# Mutating a nanobody against a Spo0E family protein

The target is an aspartyl-phosphate phosphatase Spo0E family protein from Sulfobacillus, or possibly one domain of it: MMSPLKSVAEYHRAIERIRILQGVLDTLAKMKGNMDPDVLAVSQEIDLYIVRVQQYWQSQCQKGAM

The starting binder is a nanobody (VHH) of 123 residues: QVQLVESGGGLAKPGGSLRLSCVATGTIGDISAMGWYRQAPGKDRELVAEILGGIVRVYADSVKGRFTISRDDAKNAVYLQMSDLKSEDTAVYYCNIVTRRRSGGSTSLYEYWGQGTRVTVSS

Predicted starting complex, target first:
Amino acid sequence: MMSPLKSVAEYHRAIERIRILQGVLDTLAKMKGNMDPDVLAVSQEIDLYIVRVQQYWQSQCQKGAM
Amino acid sequence: QVQLVESGGGLAKPGGSLRLSCVATGTIGDISAMGWYRQAPGKDRELVAEILGGIVRVYADSVKGRFTISRDDAKNAVYLQMSDLKSEDTAVYYCNIVTRRRSGGSTSLYEYWGQGTRVTVSS
Repeated sequence: MMSPLKSVAEYHRAIERIRILQGVLDTLAKMKGNMDPDVLAVSQEIDLYIVRVQQYWQSQCQKGAM
Repeated sequence: QVQLVESGGGLAKPGGSLRLSCVATGTIGDISAMGWYRQAPGKDRELVAEILGGIVRVYADSVKGRFTISRDDAKNAVYLQMSDLKSEDTAVYYCNIVTRRRSGGSTSLYEYWGQGTRVTVSS
């Protein structure tokens, strides 16, 4: 399992990875169809990175409110 | 599961070259990302280069034009060709692989790190 994001650098890298994977997903979906297992796996991977980014941002907002 | 073995580090002079290798063994599965990070003393670990989605190469700005990442699918290997080395490239370099595993319609991500290989660039 991947560990939580720990730094601003990791956060920005995760954001860029999401962007790149969205492009990969678009290409795979056009080639194989939206229901293909490989397409679904990449889509779910993107969702997992989005959750990690959201958790990091929430933790930083809580620190900033202190 | 997955074991990563790095090699190719060592001592280089400014302007020199080194080639890092990382071989993955075990139950590797579906690879989402493979590449290299580095950590210099007193600094955070940073991305150097990676191949994402099997085809998209991403480089840190500090190494663009000097380093080239490549892969050998038959050997489950990833390489980092480092050219025009600078003292600021001195660090421990770590191989990193992210795999996808699907079970029951759900996808999980697993991250693996090598032990690290030291690169020293000094006059």

Residues are numbered sequentially along each chain, not by an antibody scheme. All structures and outcomes here are computed predictions, and none has been tested by experiment.

The site is largely helical. At the start, the binder's framework meets target Arg13, while CDR2 lies against target Arg17, Ile20 and Leu21. CDR1 reaches target Glu45, and CDR3 spans the target's N-terminal Met1 and Met2 and the stretch from Ala41 to Tyr49. Each trial mutates the running best, initially the starting binder, and its mutations are carried forward only if predicted binding improves.

Trial 1. Ser32 goes to Pro and Ala33 to Leu in CDR1, and Val56 to Ala in CDR2. Of the two designs, the running best is predicted to be by far the better binder. Ser32 donates or accepts a hydrogen bond with target Glu45, Ala33 grazes target Arg17, and Val56 rests against target Ile20. Proline has no hydroxyl and alanine offers less nonpolar surface than valine, but the variant cannot be placed reliably on the target, so the cause stays open.

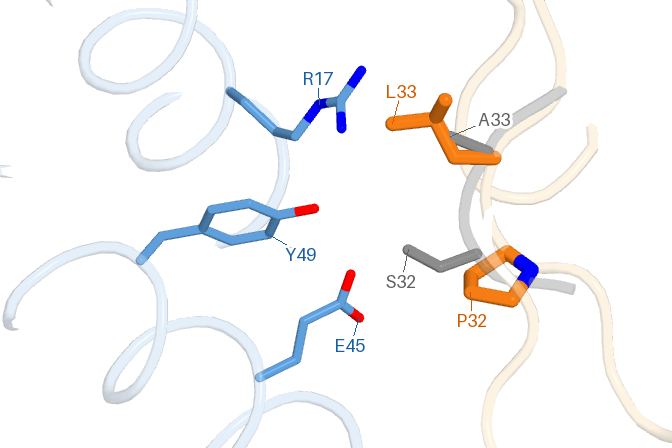
Ala33 to Leu and Ser32 to Pro, laid onto the earlier pose near target Arg17, Glu45 and Tyr49, with old side chains gray, new ones orange and target residues blue. The close-ups each come from a single predicted structure, whose polar contacts are dashed; a bond that most other predictions lack is treated as absent in the text.

Trial 2. Val56 goes to Met, and Tyr110 in CDR3 to Ile. The variant's predicted affinity sinks far below that of the running best. The original side chains touch target Ile20 and Met1, respectively. Both replacements are nonpolar, yet no dependable binding position emerges, which suggests that hydrophobicity alone is not enough at one or both positions.

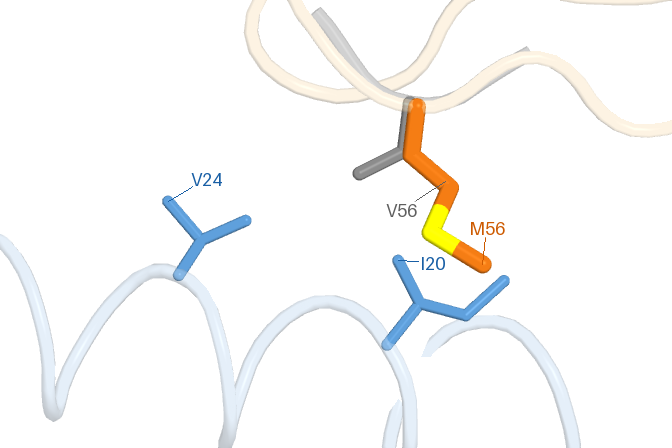
Val56 to Met, laid onto the earlier pose beside target Ile20 and Val24.

Trial 3. After Leu52 to Met in CDR2, with Arg100 to Tyr and Ser106 to Ala in CDR3, the binder is expected to bind much more loosely. Leu52 sits against target Arg17, Ile20 and Leu21, Arg100 forms a salt bridge with target Glu45, and Ser106 only brushes target Gln44. Removing the positive charge is a plausible cost, although the variant's placement is too uncertain to show it.

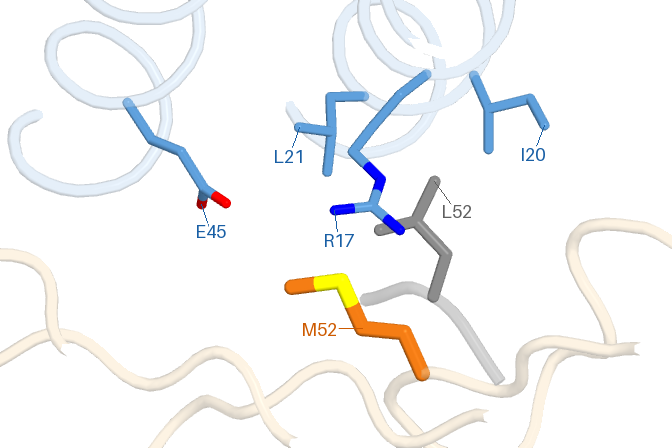
Leu52 to Met, laid onto the earlier pose among target Arg17, Ile20, Leu21 and Glu45.

Trial 4. The mutations are Glu50 to Asp in CDR2, Ser106 to Thr and Tyr110 to Phe. The predicted outcome for binding is a decline. Asp50 keeps the salt bridge to target Arg17, but the binder shifts: Thr106 grazes target Met1, and Phe110 meets target Ser3 instead of Met1. Framework Tyr37 loses its hydrogen bond to target Arg13, and Leu47 its contact there. Even conservative mutations can move a whole interface.

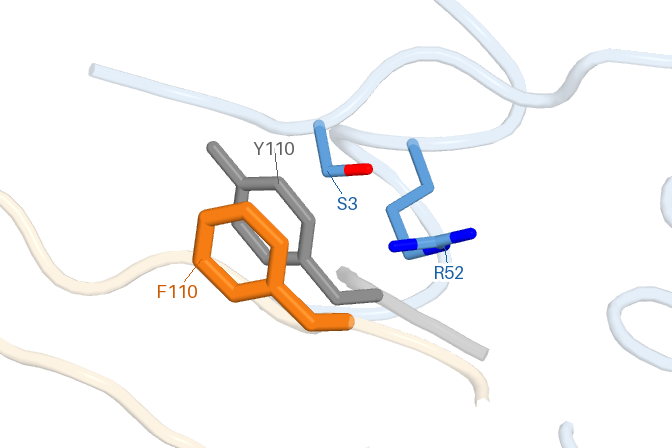
Tyr110 to Phe near target Ser3 and Arg52, with the old binder laid onto the new pose.

Trial 5. Ser32 goes to Tyr, and Thr107 in CDR3 to Ser. Against the running best, the variant is predicted to bind far more weakly. Ser32 hydrogen bonds to target Glu45, and Thr107 to target Gln44 through both backbone and side chain. Each replacement keeps a hydroxyl, though tyrosine holds it much farther out. The modelled complex is too uncertain to reveal which mutation matters.

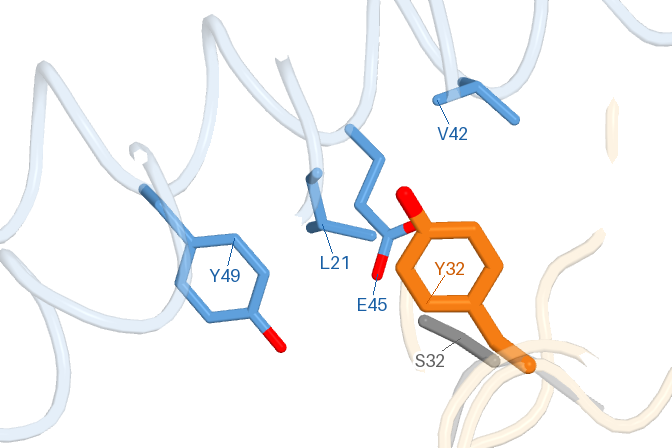
Ser32 to Tyr, laid onto the earlier pose near target Leu21, Val42, Glu45 and Tyr49.

Trial 6. Thr107 goes to Val and its neighbour Ser108 to Gln. Between this variant and the running best, the better predicted binder is the variant. Val107 gives up the hydrogen bonds to target Gln44 but still lies against it. Whereas Ser108 hardly reaches target Leu48, the longer Gln108 rests on target Met1, and binder Arg102 gains a hydrogen bond to the backbone of target Pro37. These gains may outweigh the lost bonds. Both mutations are carried forward.

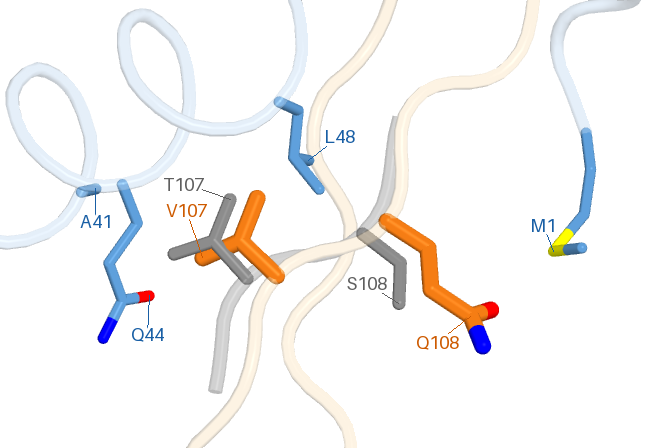
Thr107 to Val and Ser108 to Gln, with target Met1, Ala41, Gln44 and Leu48.

Trial 7. With Gly53 to Arg in CDR2 and Val98 to Arg in CDR3, predicted affinity rises above that of the running best. Both old residues make only glancing contact. Arg53 lies along target Leu28, Ala41 and Val42 and forms a salt bridge with Asp38. Arg98 touches target Met2 and pairs with Glu45, despite approaching the like charge of Arg17. The binder shifts, bringing its Leu52 and Val56 onto target Val24 and its Ile55 onto target Leu28, while its Glu50 loses the bridge to target Arg17. Arginine seems suited to reaching acids across nonpolar surface, though neither mutation is tested alone. Both are kept.

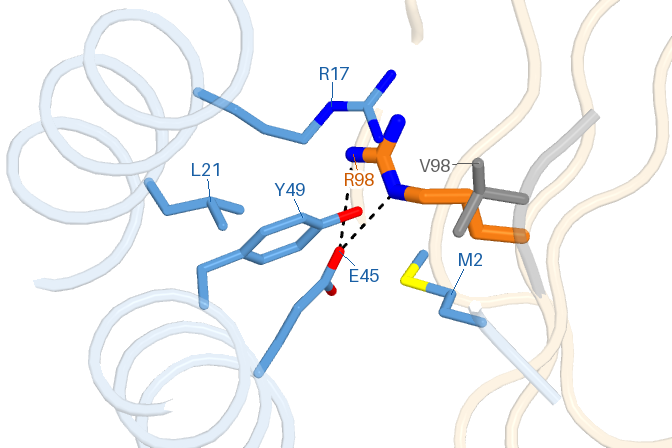
Val98 to Arg among target Met2, Arg17, Leu21, Glu45 and Tyr49.

Trial 8. After Leu52 to Val, Ser106 to Tyr and Leu109 to Gly, the binder is predicted to hold the target far more loosely. Leu52 touches target Val24, and Ser106 has no lasting contact. Leu109, in CDR3, makes a backbone hydrogen bond with target Met2 and nestles against Met2, Glu45 and Leu48. Two contacting side chains shrink, but with no reliable position for the variant, their role is unresolved.

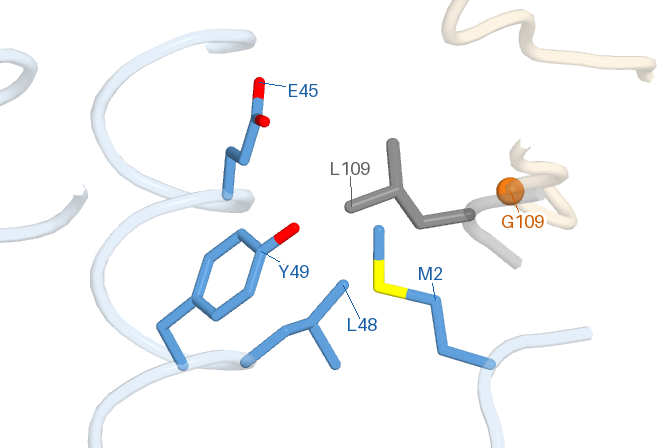
Leu109 to Gly, laid onto the earlier pose near target Met2, Glu45, Leu48 and Tyr49.

Trial 9. Ile55 goes to Phe, Arg98 to Asn and Arg100 to Lys. The result is a steep decline in predicted binding. The binder moves, and Phe55 meets target Val24 in place of Leu28, Met31 and Lys32. Neutral Asn98 loses the bridge to target Glu45, while Lys100 trades a hydrogen bond with target Gln44 for one with the backbone of Ala41. Binder Arg53 leaves target Leu28 and Asp38 for Glu45. The new contacts apparently fail to replace the old arrangement.

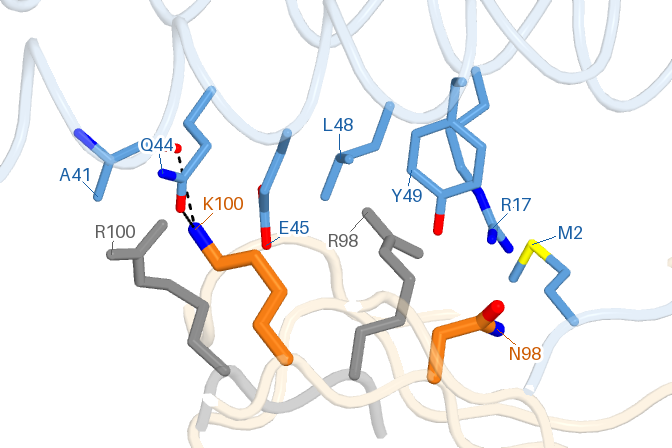
Arg98 to Asn and Arg100 to Lys, with target residues including Arg17, Ala41, Gln44 and Glu45.

Trial 10. Ser32 goes to Thr, Leu52 to Phe and Arg98 to His. Compared with the running best, the variant is expected to bind more weakly. Thr32, like the serine, just brushes target Glu45. Phe52 spreads over target Arg17, Ile20, Leu21 and Val24, and His98 hydrogen bonds to Arg17 but forms no bridge to Glu45. Binder Tyr37 also loses its contacts with target Arg13 and Arg17. The broader aromatic contact does not appear to repay these losses.

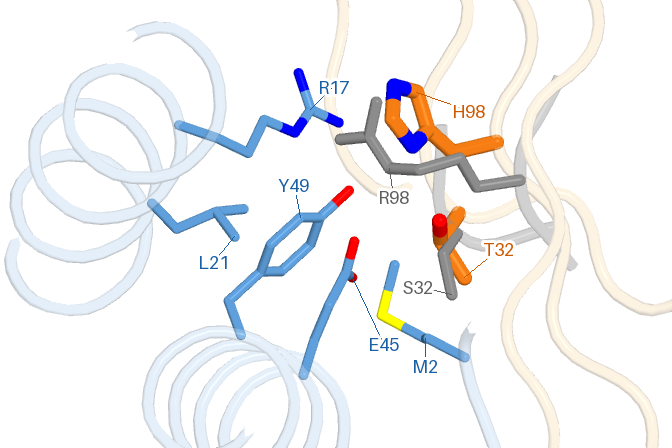
Arg98 to His and Ser32 to Thr, with target Met2, Arg17, Leu21, Glu45 and Tyr49.

Trial 11. Arg102 in CDR3 goes to Ser, and Leu109 to Gly. The running best is the better predicted binder of the pair. Position 102 has no persistent target contact before or after. Gly109 only skims target Met1, Met2 and Leu48, without leucine's backbone hydrogen bond. Binder Arg53 also slips off target Leu28, and Arg98 off target Met2. This thinner interface may contribute, though the two mutations are not separated.

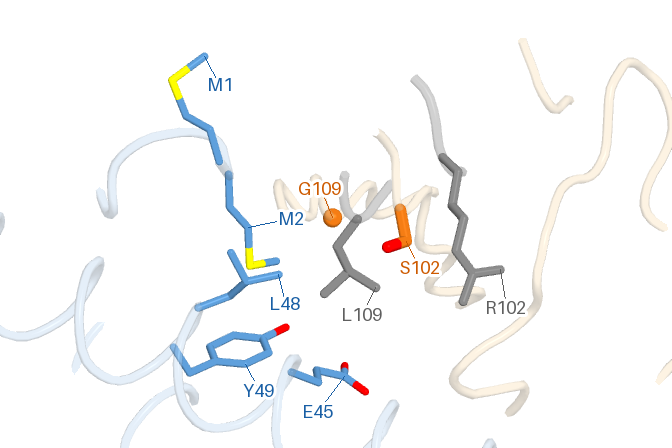
Leu109 to Gly and Arg102 to Ser, with target Met1, Met2, Glu45, Leu48 and Tyr49.

Trial 12. With Leu52 to Val and Leu109 to Gly, predicted affinity falls far below that of the running best. The leucines touch separate patches, target Val24 for the first and Met2, Glu45 and Leu48 for the second, and the variant finds no trustworthy binding position. This is trial 8 without Tyr106, so the tyrosine is not needed to produce a large drop.

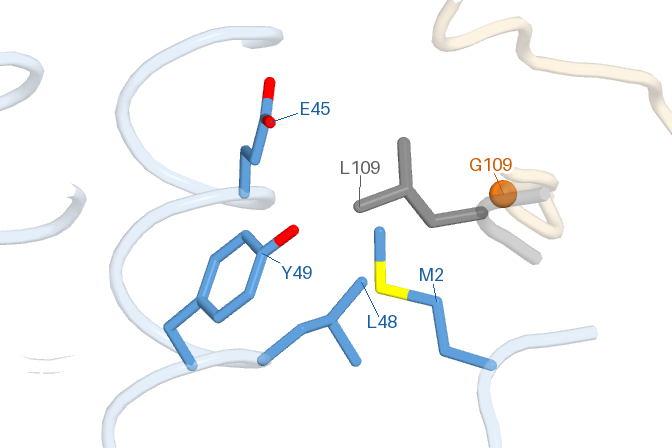
Leu109 to Gly, laid onto the earlier pose beside target Met2, Glu45, Leu48 and Tyr49.

Trial 13. After Leu52 to Val and Arg102 to Ser, the binder is expected to bind much less tightly. Of the two original residues, only Leu52 has a steady contact, with target Val24, and the variant again cannot be positioned with confidence. Val52 is common to trials 8, 12 and 13, suggesting that it is poorly tolerated in these combinations.

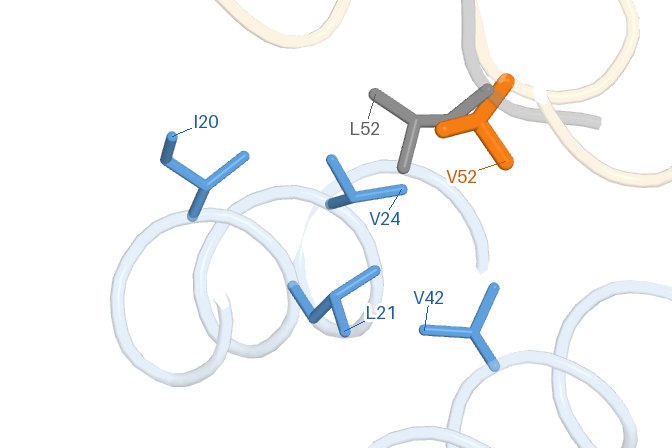
Leu52 to Val, laid onto the earlier pose near target Ile20, Leu21, Val24 and Val42.

Trial 14. The mutations are Arg53 to Val, Ile55 to Leu and Tyr110 to Phe. Predicted binding declines. Val53 loses the salt bridge to target Asp38 and hardly reaches Leu28 or Val42. Leu55 has no steady contact where isoleucine meets target Leu28, Met31 and Lys32, and Phe110 retains only a light touch on target Met1. All three positions lose contact, and the CDR2 losses suggest that reach and shape matter there.

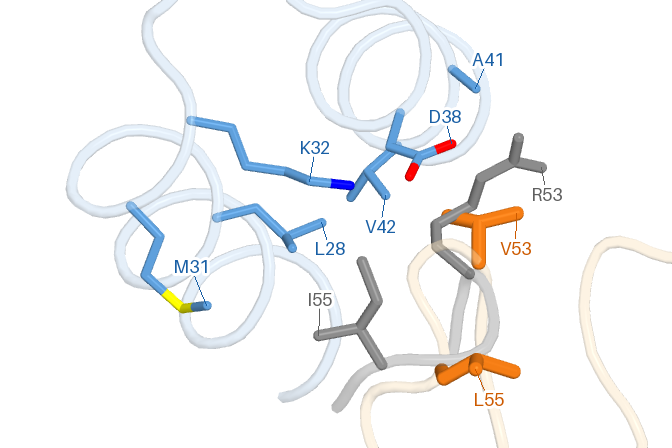
Arg53 to Val and Ile55 to Leu, with target Leu28, Met31, Lys32, Asp38, Ala41 and Val42.

Trial 15. Ile55 goes to Tyr, Val56 to Ile and Arg98 to Ile. Set against the running best, the variant is predicted to bind more weakly. The binder shifts, Tyr55 merely grazes target Val24, and Ile56 touches target Ile20 and Val24 instead of Val24 and Leu28. Ile98 cannot form a salt bridge with target Glu45. Removing the like charge beside target Arg17 seems not to compensate, nor does a new bridge from binder Glu50 to target Arg13.

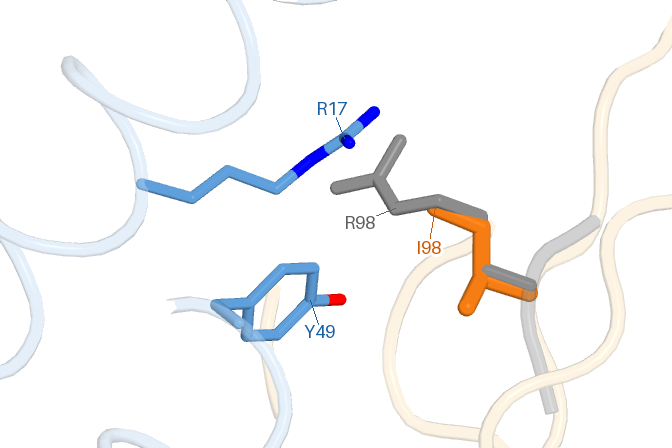
Arg98 to Ile near target Arg17 and Tyr49, with the old binder laid onto the new pose.

Trial 16. Leu52 goes to Val, Arg57 in CDR2 to Pro and Leu109 to Gly. Of the two designs, the variant is predicted to be the better binder. Val52 touches target Leu21 as well as Val24, and binder Ile55 gains target Asp38, while Gly109 only skims the target. Position 57 has no steady contact as either residue, yet Pro57 is the sole difference from trial 12. The contacts do not explain this reversal. Proline restricts the backbone and may hold CDR2 in a shape that accommodates Val52. All three mutations are kept.

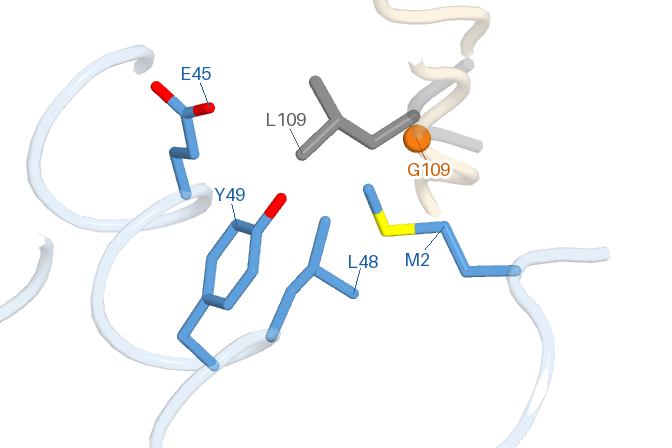
Leu109 to Gly beside target Met2, Glu45, Leu48 and Tyr49.

The best design overall combines trials 6, 7 and 16. It is predicted to bind far better than the start, with a confidently modelled interface: QVQLVESGGGLAKPGGSLRLSCVATGTIGDISAMGWYRQAPGKDRELVAEIVRGIVPVYADSVKGRFTISRDDAKNAVYLQMSDLKSEDTAVYYCNIRTRRRSGGSVQGYEYWGQGTRVTVSS

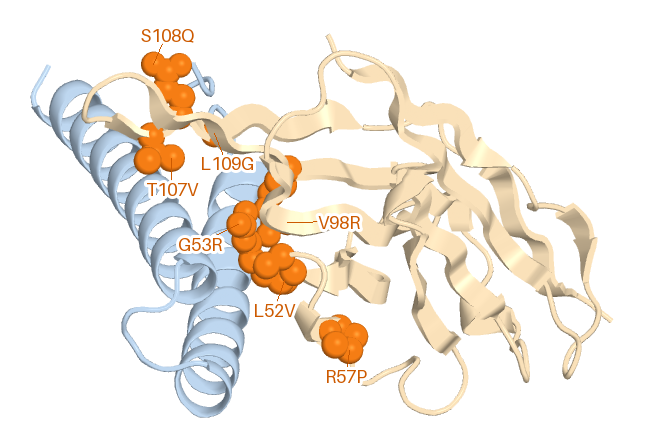
The final complex, with the target pale blue, the binder pale orange and side chains that differ from the start as orange spheres.

For this target, the predictions favor long, positively charged side chains facing its two acids: binder Arg53 at target Asp38 and binder Arg98 at target Glu45. They favor compact, branched, nonpolar residues along target Ile20, Leu21, Val24 and Leu28, supplied by binder Val52, Ile55, Val56 and Val58. Target Arg17 takes a hydrogen bond from binder Tyr37 and a salt bridge from Glu111. Binder Arg100 meets target Ala41 and Gln44, while binder Gln108 and Tyr110 cover target Met1.

The predictions disfavor variants that replace Arg53, Arg98 or Arg100, alter Ile55 or Val56, or put an aromatic ring at position 52, although each such mutation is tried only alongside others. They favor Val52 and Gly109 only in the company of Pro57, a residue with no steady target contact, so those three are best kept together.